# Substitutions at a Cupin Interface: Questions and Answers

The target is a cupin from Desulfovibrionaceae.

Target sequence: MIAKNVMDVAGVRIDKFPYKGEMHEVKGVTVRWLSKVGNDANGQPEYGLRHFTVEPGGLIPAHNHYYLQTLCIVSGQFECLSYDPDTNEPVDSKICGPGDWVYSESMEPHGMRNLSETEPGTFLCCICSVYGDQETI

Starting binder, a 74-residue minibinder: GPPMTAEDLKRLWREELGADVQFSRPSKTPVVFDVRGPDGNVSSITDEDFERLKELVKQFKDDNPDIEIYINYL

The predicted pose of the binder on its target:
Amino acid sequence: MIAKNVMDVAGVRIDKFPYKGEMHEVKGVTVRWLSKVGNDANGQPEYGLRHFTVEPGGLIPAHNHYYLQTLCIVSGQFECLSYDPDTNEPVDSKICGPGDWVYSESMEPHGMRNLSETEPGTFLCCICSVYGDQETI
Amino acid sequence: GPPMTAEDLKRLWREELGADVQFSRPSKTPVVFDVRGPDGNVSSITDEDFERLKELVKQFKDDNPDIEIYINYL
């Protein structure tokens, strides 16, 4: 059994993320990996659980990925968005606070921003790589 | 020459870019890669390495027109 506080895990600053062949700025975001997606031969879990701290006014821009994602707000207030994959315009938006959760489908473009100019916000993010055993072509 | 395989692409990304890479295949298609930069996160990928990564993806697609490829940046 491993039982630790999230603050005992080293934070990693994320300042950019690819979308549609370009790198986009990520603002005020720190990620803590509580469990990791991907398994080398070492038997690590097939799911990822991450803790995010987003600074006041922080931003995760529109992006997507193949893996499934559910996040749950722990503290603060966020705008959570989905986007049209062709036009990159927002197609849905919701204000989320503690206990609210957001599911993103595979390849669904999504983003979020911390609505506070003074307080950090936090959320847990579960990602699942249900790819089975790795195969060769 | 023989077409580039998913194992070739993984090897080239590891060798040329120092990337931490895994891939999986639920069937013949798609092929899904999980990619972290050299220090274990997406932000460690330099602009130069990102351009090279995209060049290798293009070569894979040209060699494998019937295979969809997805890249998860972590």

Nothing here has been tested in the laboratory; the structures and the effects of every substitution are model-based predictions.

## 1. S24P + V32F

The starting design is the first reference. What happens when Ser24 on the binder's strand 1 becomes proline and Val32 on strand 2 becomes phenylalanine?

Prediction: The effect is strongly negative, so the reference stays. In it, Ser24 sits against the target's Tyr131, and Val32 against the target's Tyr66 and Tyr131. The variant has no reliably modelled position, so no new contacts can be read. Proline often disrupts strands, which may contribute, but the two substitutions can't be separated.

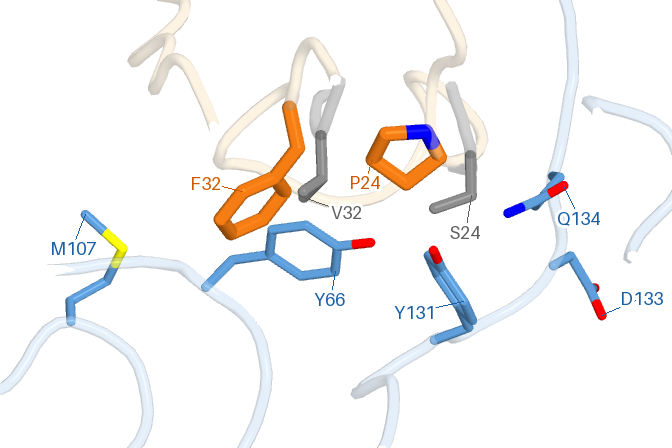
Close-up of S24P + V32F, with the old side chains in gray, the new ones in orange and the target's Tyr66, Met107, Tyr131, Asp133 and Gln134 in blue. Only one of the repeated predictions is pictured each time, with dashes for its possible hydrogen bonds; the description keeps to bonds found in a majority of the models.

## 2. F23K + L74Y

Phe23 lies on strand 1 and Leu74 ends strand 3. What do lysine at 23 and tyrosine at 74 do?

Prediction: The modelled interaction gets stronger, and both substitutions carry forward into a new reference. Residue 23 has no steady target contact before or after. Residue 74 stays against the target's Trp33 and Tyr67, where an aromatic side chain plausibly suits aromatic neighbors. The gain comes despite losses: Ser24 and Val32 leave the target's Tyr131, and Ser43 drops a hydrogen bond to the backbone of the target's Lys16.

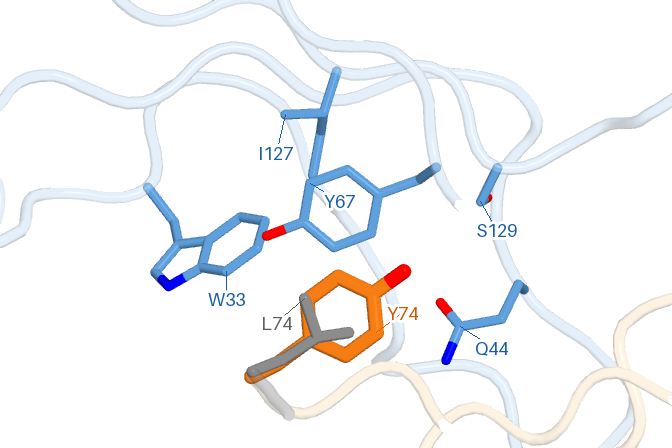
Close-up of L74Y, with the target's Trp33, Gln44, Tyr67, Ile127 and Ser129.

## 3. V32A + Y70S + Y74F

Val32 is on strand 2; Tyr70 and the new Tyr74 are on strand 3. Can all three be trimmed?

Prediction: This variant scores far below the reference, which is kept. Ala32 loses the target's Tyr66, Ser70 only grazes it and no longer reaches the target's Met107, and Phe74 trades the target's Trp33 for Ile127 while keeping Tyr67. The binder also shifts, and Pro30 leaves Tyr66. Smaller side chains at 32 and 70 probably leave Tyr66 poorly covered. New contacts from Ser27, Asn41 and Ser43 don't compensate.

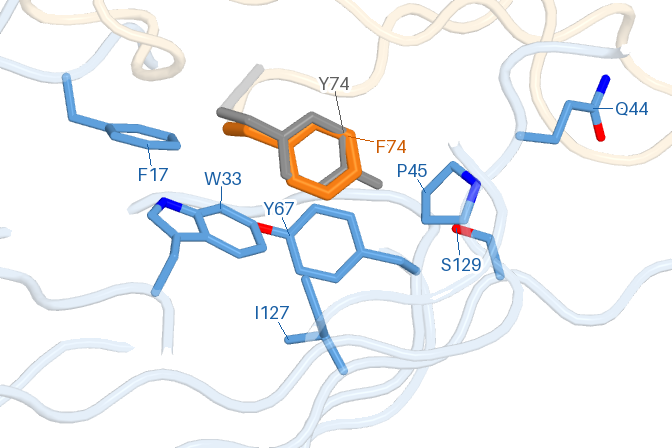
Close-up of Y74F, with the target's Phe17, Trp33, Gln44, Pro45, Tyr67, Ile127 and Ser129.

## 4. S24D + F50V

Ser24 is on strand 1, and Phe50 is on helix 2. How does the pair of aspartate and valine fare?

Prediction: Expected to hurt badly; the reference is unchanged. Residue 24 touches nothing steadily in either model. Phe50 covers the target's Pro18, Gly21, Glu22 and Met23, whereas Val50 loses Glu22. The binder shifts too: Lys54 loses its hydrogen bond to the backbone of the target's Gly21, and Ile45 its contact with Met23. Valine's smaller size may loosen this patch, though S24D can't be cleared of blame.

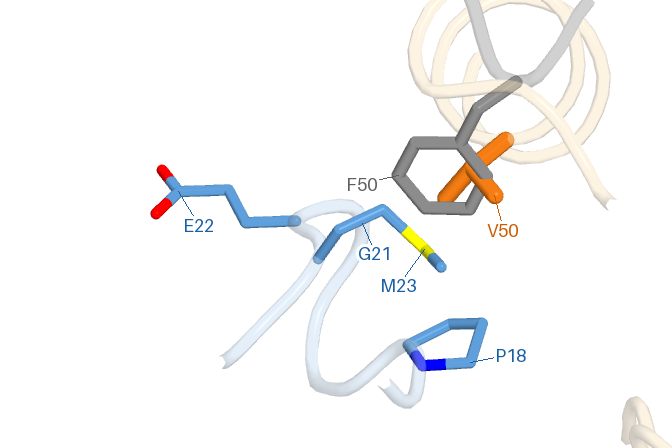
Close-up of F50V, with the target's Pro18, Gly21, Glu22 and Met23.

## 5. D34Y + V42Y + Y70I

Asp34 is on strand 2, Val42 in a loop and Tyr70 on strand 3. What if the first two become tyrosine and the third isoleucine?

Prediction: Predicted affinity is much lower, and the reference holds. There, Asp34 lies against the target's Gln44, Val42 against Ile14, Phe17 and Pro18, and Tyr70 against Tyr66 and Met107. The variant's binding position can't be trusted, so the cause is open. Tyrosine may simply be too bulky for the place Val42 fills.

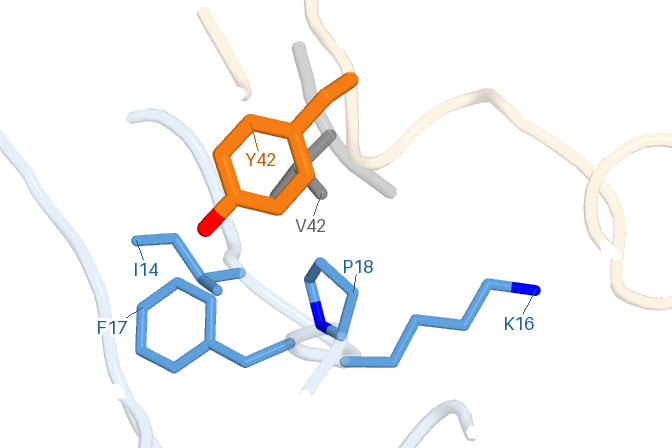
Close-up of V42Y, with the target's Ile14, Lys16, Phe17 and Pro18.

## 6. R14I + I45D + Y73F

Arg14 is on helix 1, Ile45 in a loop and Tyr73 on strand 3. What follows from isoleucine, aspartate and phenylalanine here?

Prediction: The modelled interaction gets far weaker, so nothing is adopted. Arg14 has no steady contact in the reference. Ile45 rests on the target's Met23 while its backbone hydrogen-bonds to Lys16, and Tyr73 covers Phe17 and Pro18. No dependable position emerges for the variant. A charged aspartate beside nonpolar Met23 is one likely problem, but the other changes may share in it.

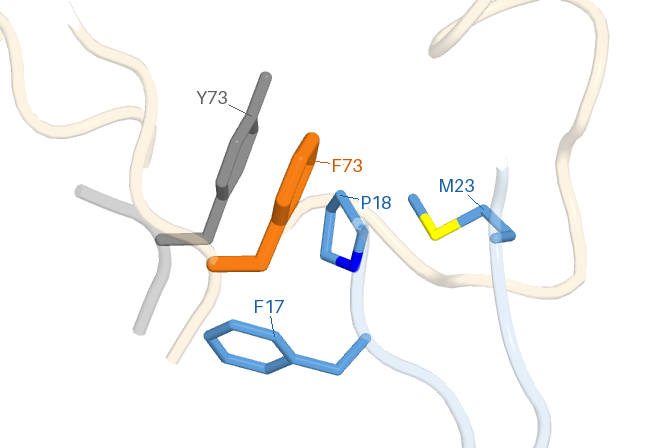
Close-up of Y73F, the variant laid onto the earlier design's pose, with the target's Phe17, Pro18 and Met23.

## 7. N41L + S43V + Y70M

Asn41 and Ser43 share a loop, and Tyr70 is on strand 3. Do nonpolar replacements work at all three?

Prediction: The variant lands far below the reference, which remains. Originally Asn41 touches the target's Val12 and Ile14, Ser43 hydrogen-bonds to the backbone of Asp15, and Tyr70 covers Tyr66 and Met107. The new model is too uncertain to show replacements for these contacts. Valine's side chain can't form the hydrogen bond that serine's does, a plausible part of the loss.

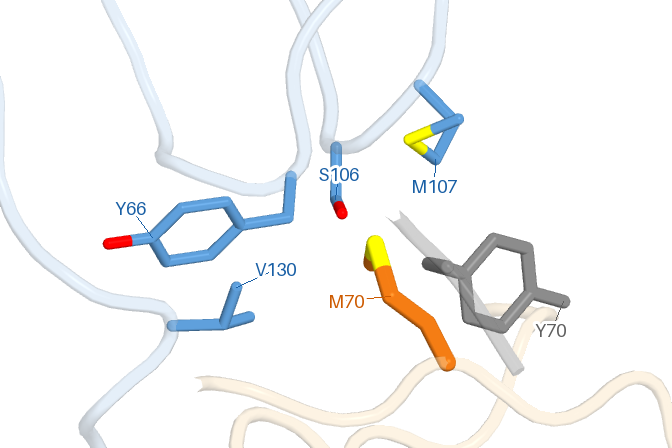
Close-up of Y70M, with the target's Tyr66, Ser106, Met107 and Val130.

## 8. P30F + F50S

Pro30 is on strand 2 and Phe50 on helix 2. What if the aromatic ring is added at 30 and removed at 50?

Prediction: A large negative effect; the reference stands. Phe30 still covers the target's Tyr66, but Ser50 keeps only Met23, losing Pro18, Gly21 and Glu22. Lys54 gains a salt bridge with the target's Glu22, yet the binder's Glu51 now sits near that same negative charge. Small, polar serine probably covers this patch too poorly.

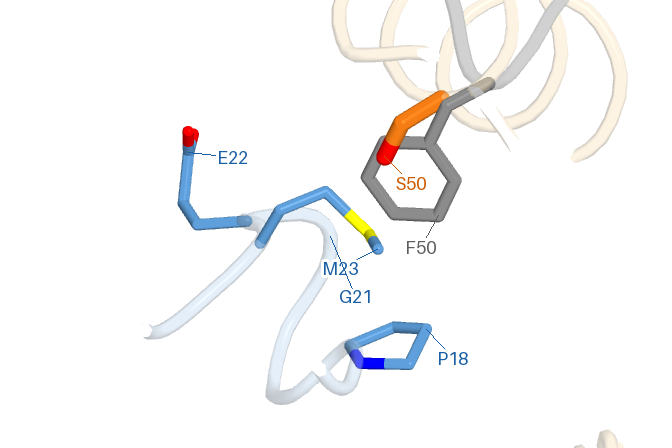
Close-up of F50S, with the target's Pro18, Gly21, Glu22 and Met23.

## 9. R36K + F50L + K54V

Arg36 is on strand 2; Phe50 and Lys54 are on helix 2. How do lysine, leucine and valine perform together?

Prediction: Predicted affinity is lower, and the reference is retained. Leu50 keeps all four of Phe50's target neighbors. Val54 still touches the target's Gly21 but loses the hydrogen bond to its backbone, which a valine side chain can't make. Meanwhile, the binder's Lys36 comes near the target's own Lys36, a like charge. Either change could contribute.

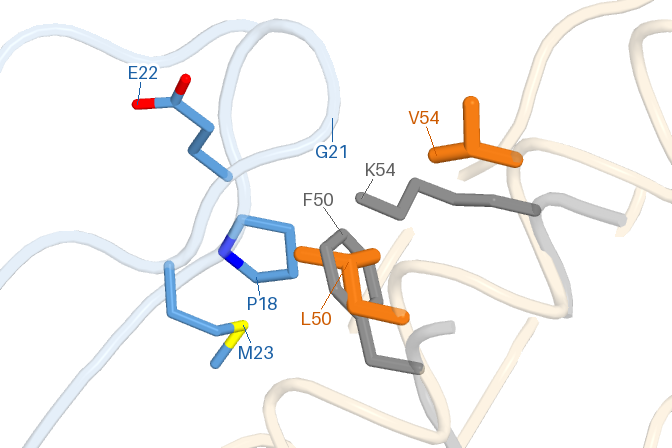
Close-up of F50L + K54V, with the target's Pro18, Gly21, Glu22 and Met23.

## 10. D34Y + F50Y

Asp34 is on strand 2 and Phe50 on helix 2. Is tyrosine tolerated at both?

Prediction: Expected to hurt a great deal, leaving the reference in place. Asp34 starts against the target's Gln44, and Phe50 against Pro18, Gly21, Glu22 and Met23. The variant yields no believable position, so its contacts can't explain the result. F50Y keeps the ring and adds a polar hydroxyl; D34Y removes a charge and adds bulk. Either might be to blame.

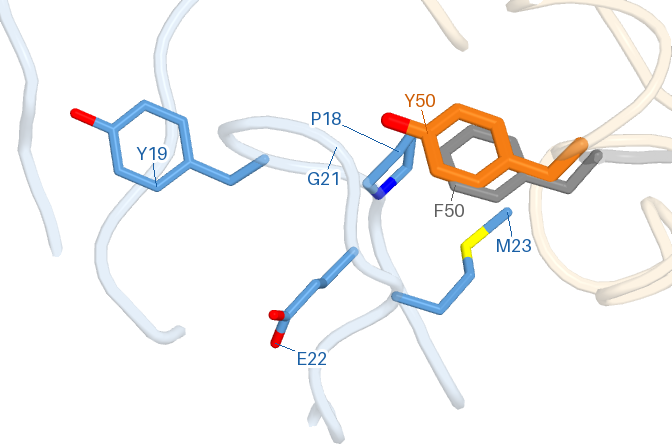
Close-up of F50Y, with the target's Pro18, Tyr19, Gly21, Glu22 and Met23.

## 11. D20G + R25A

Asp20 is on strand 1, and Arg25 is in the loop after it. What happens when both side chains are cut back?

Prediction: The variant scores below the reference and isn't adopted. Asp20 has no steady contact either way. Arg25 hydrogen-bonds to the target's Tyr66, lies against Tyr131 and forms a salt bridge with Asp133; Ala25 does none of this. Losing the positive charge opposite Asp133 is a reasonable explanation, though the binder also shifts and Pro30 leaves Tyr66.

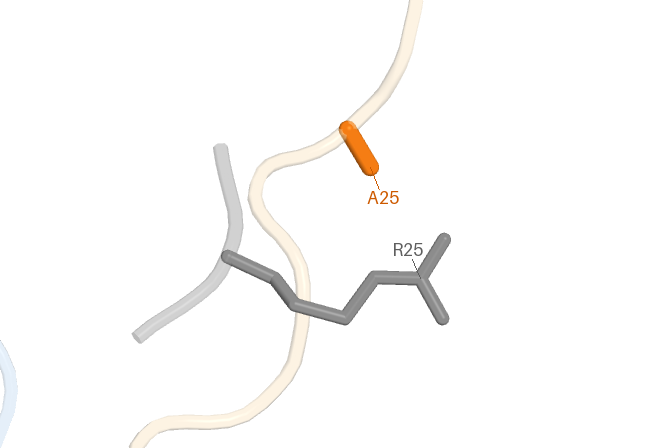
Close-up of R25A, the old binder laid onto the new pose, with no target residue close enough to be drawn.

## 12. E7A + K23F + P30K

Glu7 is on helix 1, Lys23 on strand 1 and Pro30 on strand 2. What does this mixed set do, with residue 23 returning to phenylalanine?

Prediction: The effect is positive, and all three substitutions enter the new reference. Residue 7 touches nothing steadily before or after, Phe23 just reaches the target's Asn42, and Lys30 has a weaker hold on Tyr66 than Pro30 had. Pro26 now covers Tyr66 instead. These modest changes don't clearly account for the gain.

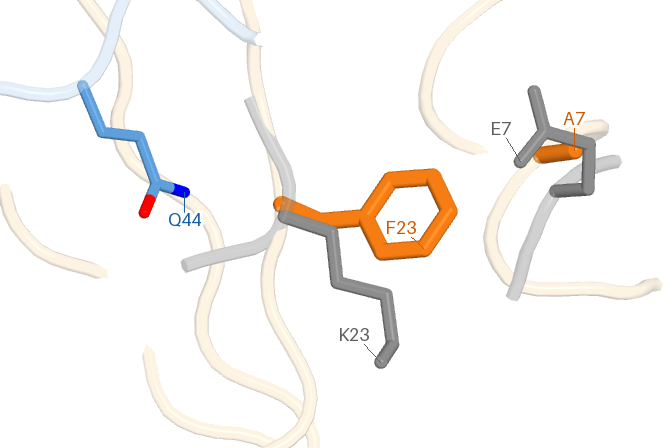
Close-up of E7A + K23F, with the target's Gln44.

## 13. K10H + Y70L

Lys10 is on helix 1 and Tyr70 on strand 3. Can histidine and leucine stand in?

Prediction: The modelled interaction gets weaker, so the reference is kept. Residue 10 has no steady contact in either model. Leu70 still meets the target's Tyr66 and Met107, just as Tyr70 does, so the contact list alone doesn't explain the drop. Leucine's lack of an aromatic ring may make it a poorer partner for Tyr66.

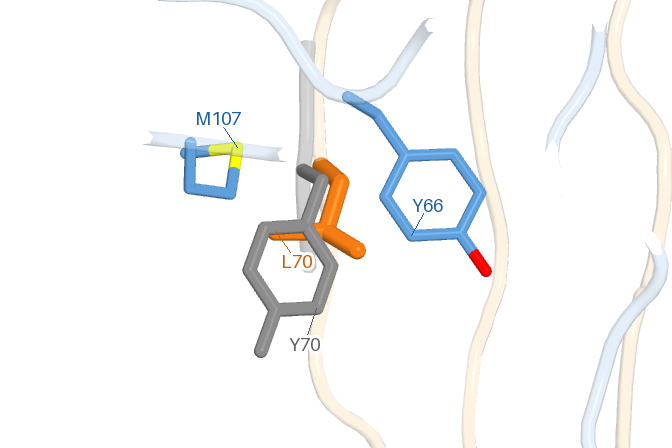
Close-up of Y70L, with the target's Tyr66 and Met107.

## 14. A19L + K28A + D39E

These three residues all sit in loops. What do leucine, alanine and glutamate bring?

Prediction: Predicted affinity is higher, and the trio carries forward as the new reference. Ala28 gives up Lys28's salt bridge with the target's Glu135, while residues 19 and 39 make no steady contact before or after. Elsewhere, the binder's Asp47 gains a salt bridge with the target's Lys16. That pairing of opposite charges may help, but it doesn't show which substitution matters.

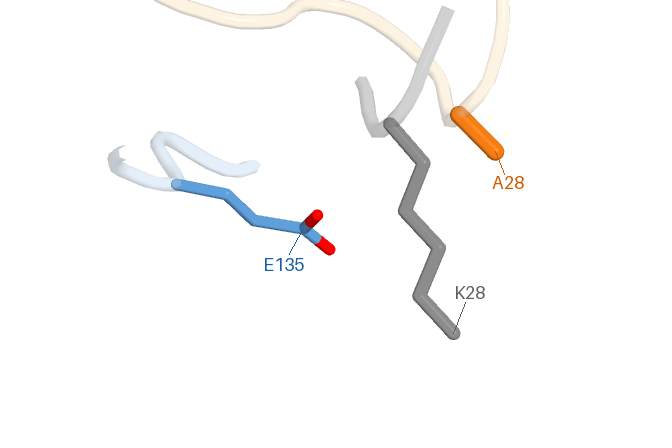
Close-up of K28A, with the target's Glu135.

## 15. A6R + K30E + I45A

Ala6 is on helix 1, Lys30 on strand 2 and Ile45 in a loop. Does adding charge at 6 and 30 offset a smaller residue at 45?

Prediction: No; the variant falls far below the reference, which stays. Arg6 does gain a salt bridge with the target's Glu135, and Glu30 grazes Tyr66 much as Lys30 did. Ala45 keeps the backbone hydrogen bond to Lys16 but loses Met23, probably because it is too short. Asn41 also loses its hydrogen bond to the backbone of the target's Arg13.

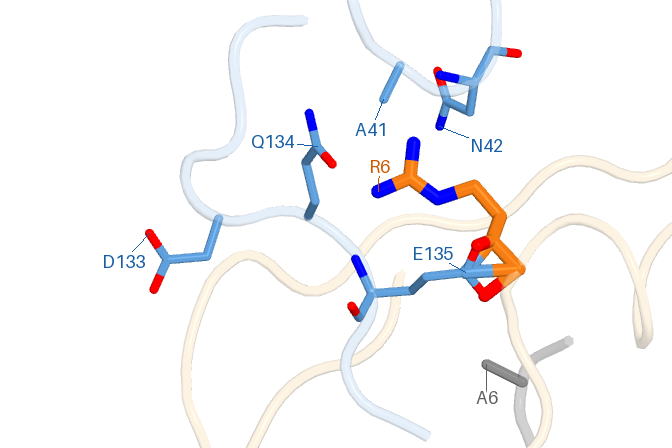
Close-up of A6R, the old binder laid onto the new pose, with the target's Ala41, Asn42, Asp133, Gln134 and Glu135.

## 16. A6V + R25N + P26R

Ala6 is on helix 1; Arg25 and Pro26 are neighbors in a loop. What do valine, asparagine and arginine change?

Prediction: A negative effect, with the reference unchanged. Val6 touches nothing steadily, and Asn25 only brushes the target's Gln134. Arg26 exchanges Pro26's contact with Tyr66 for hydrogen bonds to Ser129 and, backbone to backbone, Glu135. Lys30 now covers Tyr66, but Asn41 loses its hydrogen bond to the Arg13 backbone. With gains and losses mixed, the contacts don't settle the cause.

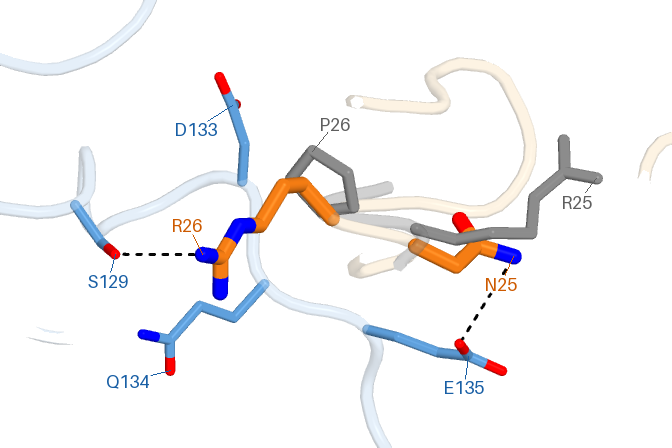
Close-up of R25N + P26R, the old binder laid onto the new pose, with the target's Ser129, Asp133, Gln134 and Glu135.

## 17. P26F + S43E

Pro26 and Ser43 both sit in loops. Do larger side chains improve them?

Prediction: They are expected to hurt severely, and the reference stays. Phe26 keeps the target's Tyr66 and adds Asp133 and Gln134. Glu43 keeps the hydrogen bonds to the backbones of Asp15 and Lys16 and reaches Arg13 and Ile14, yet its negative charge lies near that of Asp15. This repulsion may outweigh the added contacts. Asn41 again loses its hydrogen bond to the Arg13 backbone.

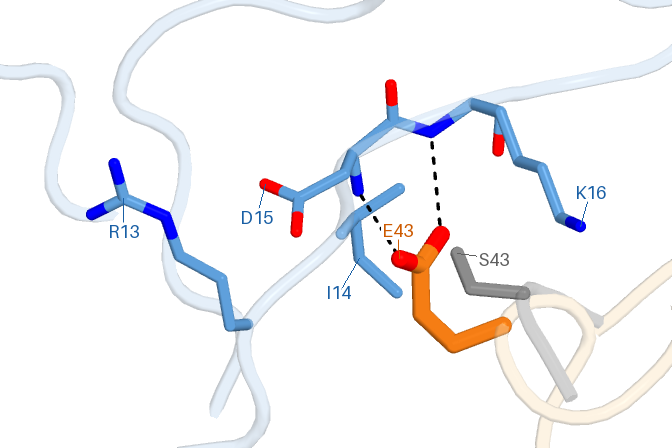
Close-up of S43E, with the target's Arg13, Ile14, Asp15 and Lys16.

## The best design

The overall best is the reference set by A19L + K28A + D39E. Relative to the start it carries E7A, A19L, K28A, P30K, D39E and L74Y, with Phe23 restored, and its predicted affinity is far higher.

Final sequence: GPPMTAADLKRLWREELGLDVQFSRPSATKVVFDVRGPEGNVSSITDEDFERLKELVKQFKDDNPDIEIYINYY

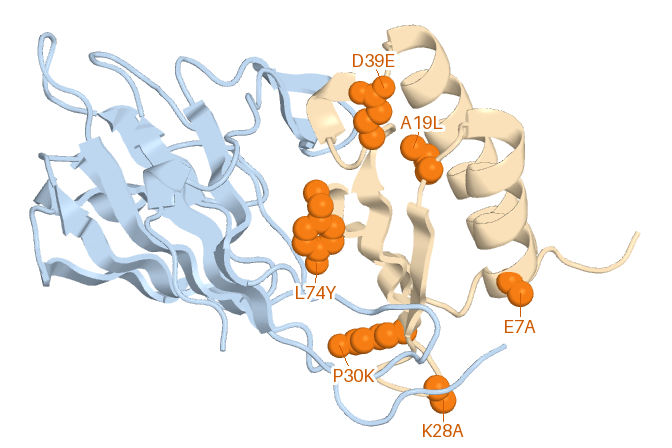
The whole final complex, with the target in pale blue, the binder in pale orange and the side chains that differ from the start as orange spheres.

## What this target wants from a binder

No substitution was modelled alone, so these lessons are what the predictions favor, not isolated effects.

At binder position 50, they favor phenylalanine over the target's Pro18, Gly21, Glu22 and Met23: variants with valine, serine, leucine or tyrosine all score lower. Position 70 favors tyrosine against the target's Tyr66 and Met107; serine, isoleucine, methionine and leucine all appear in weaker variants. At 74, tyrosine suits the target's Trp33 and Tyr67. Keep Tyr73 over Phe17 and Pro18.

The loop from 41 to 45 needs finer matching. Asn41 and Ser43 offer side-chain hydrogen bonds to the target's backbone, Val42 fills a nonpolar site, and Ile45 covers Met23. Lys54 adds a hydrogen bond to the backbone of Gly21.

Avoid shrinking the nonpolar contacts, placing negative charge near the target's Asp15, or putting tyrosine at 34, which appears in two much weaker variants. Added contacts alone are a poor guide: several variants gain them and still score lower.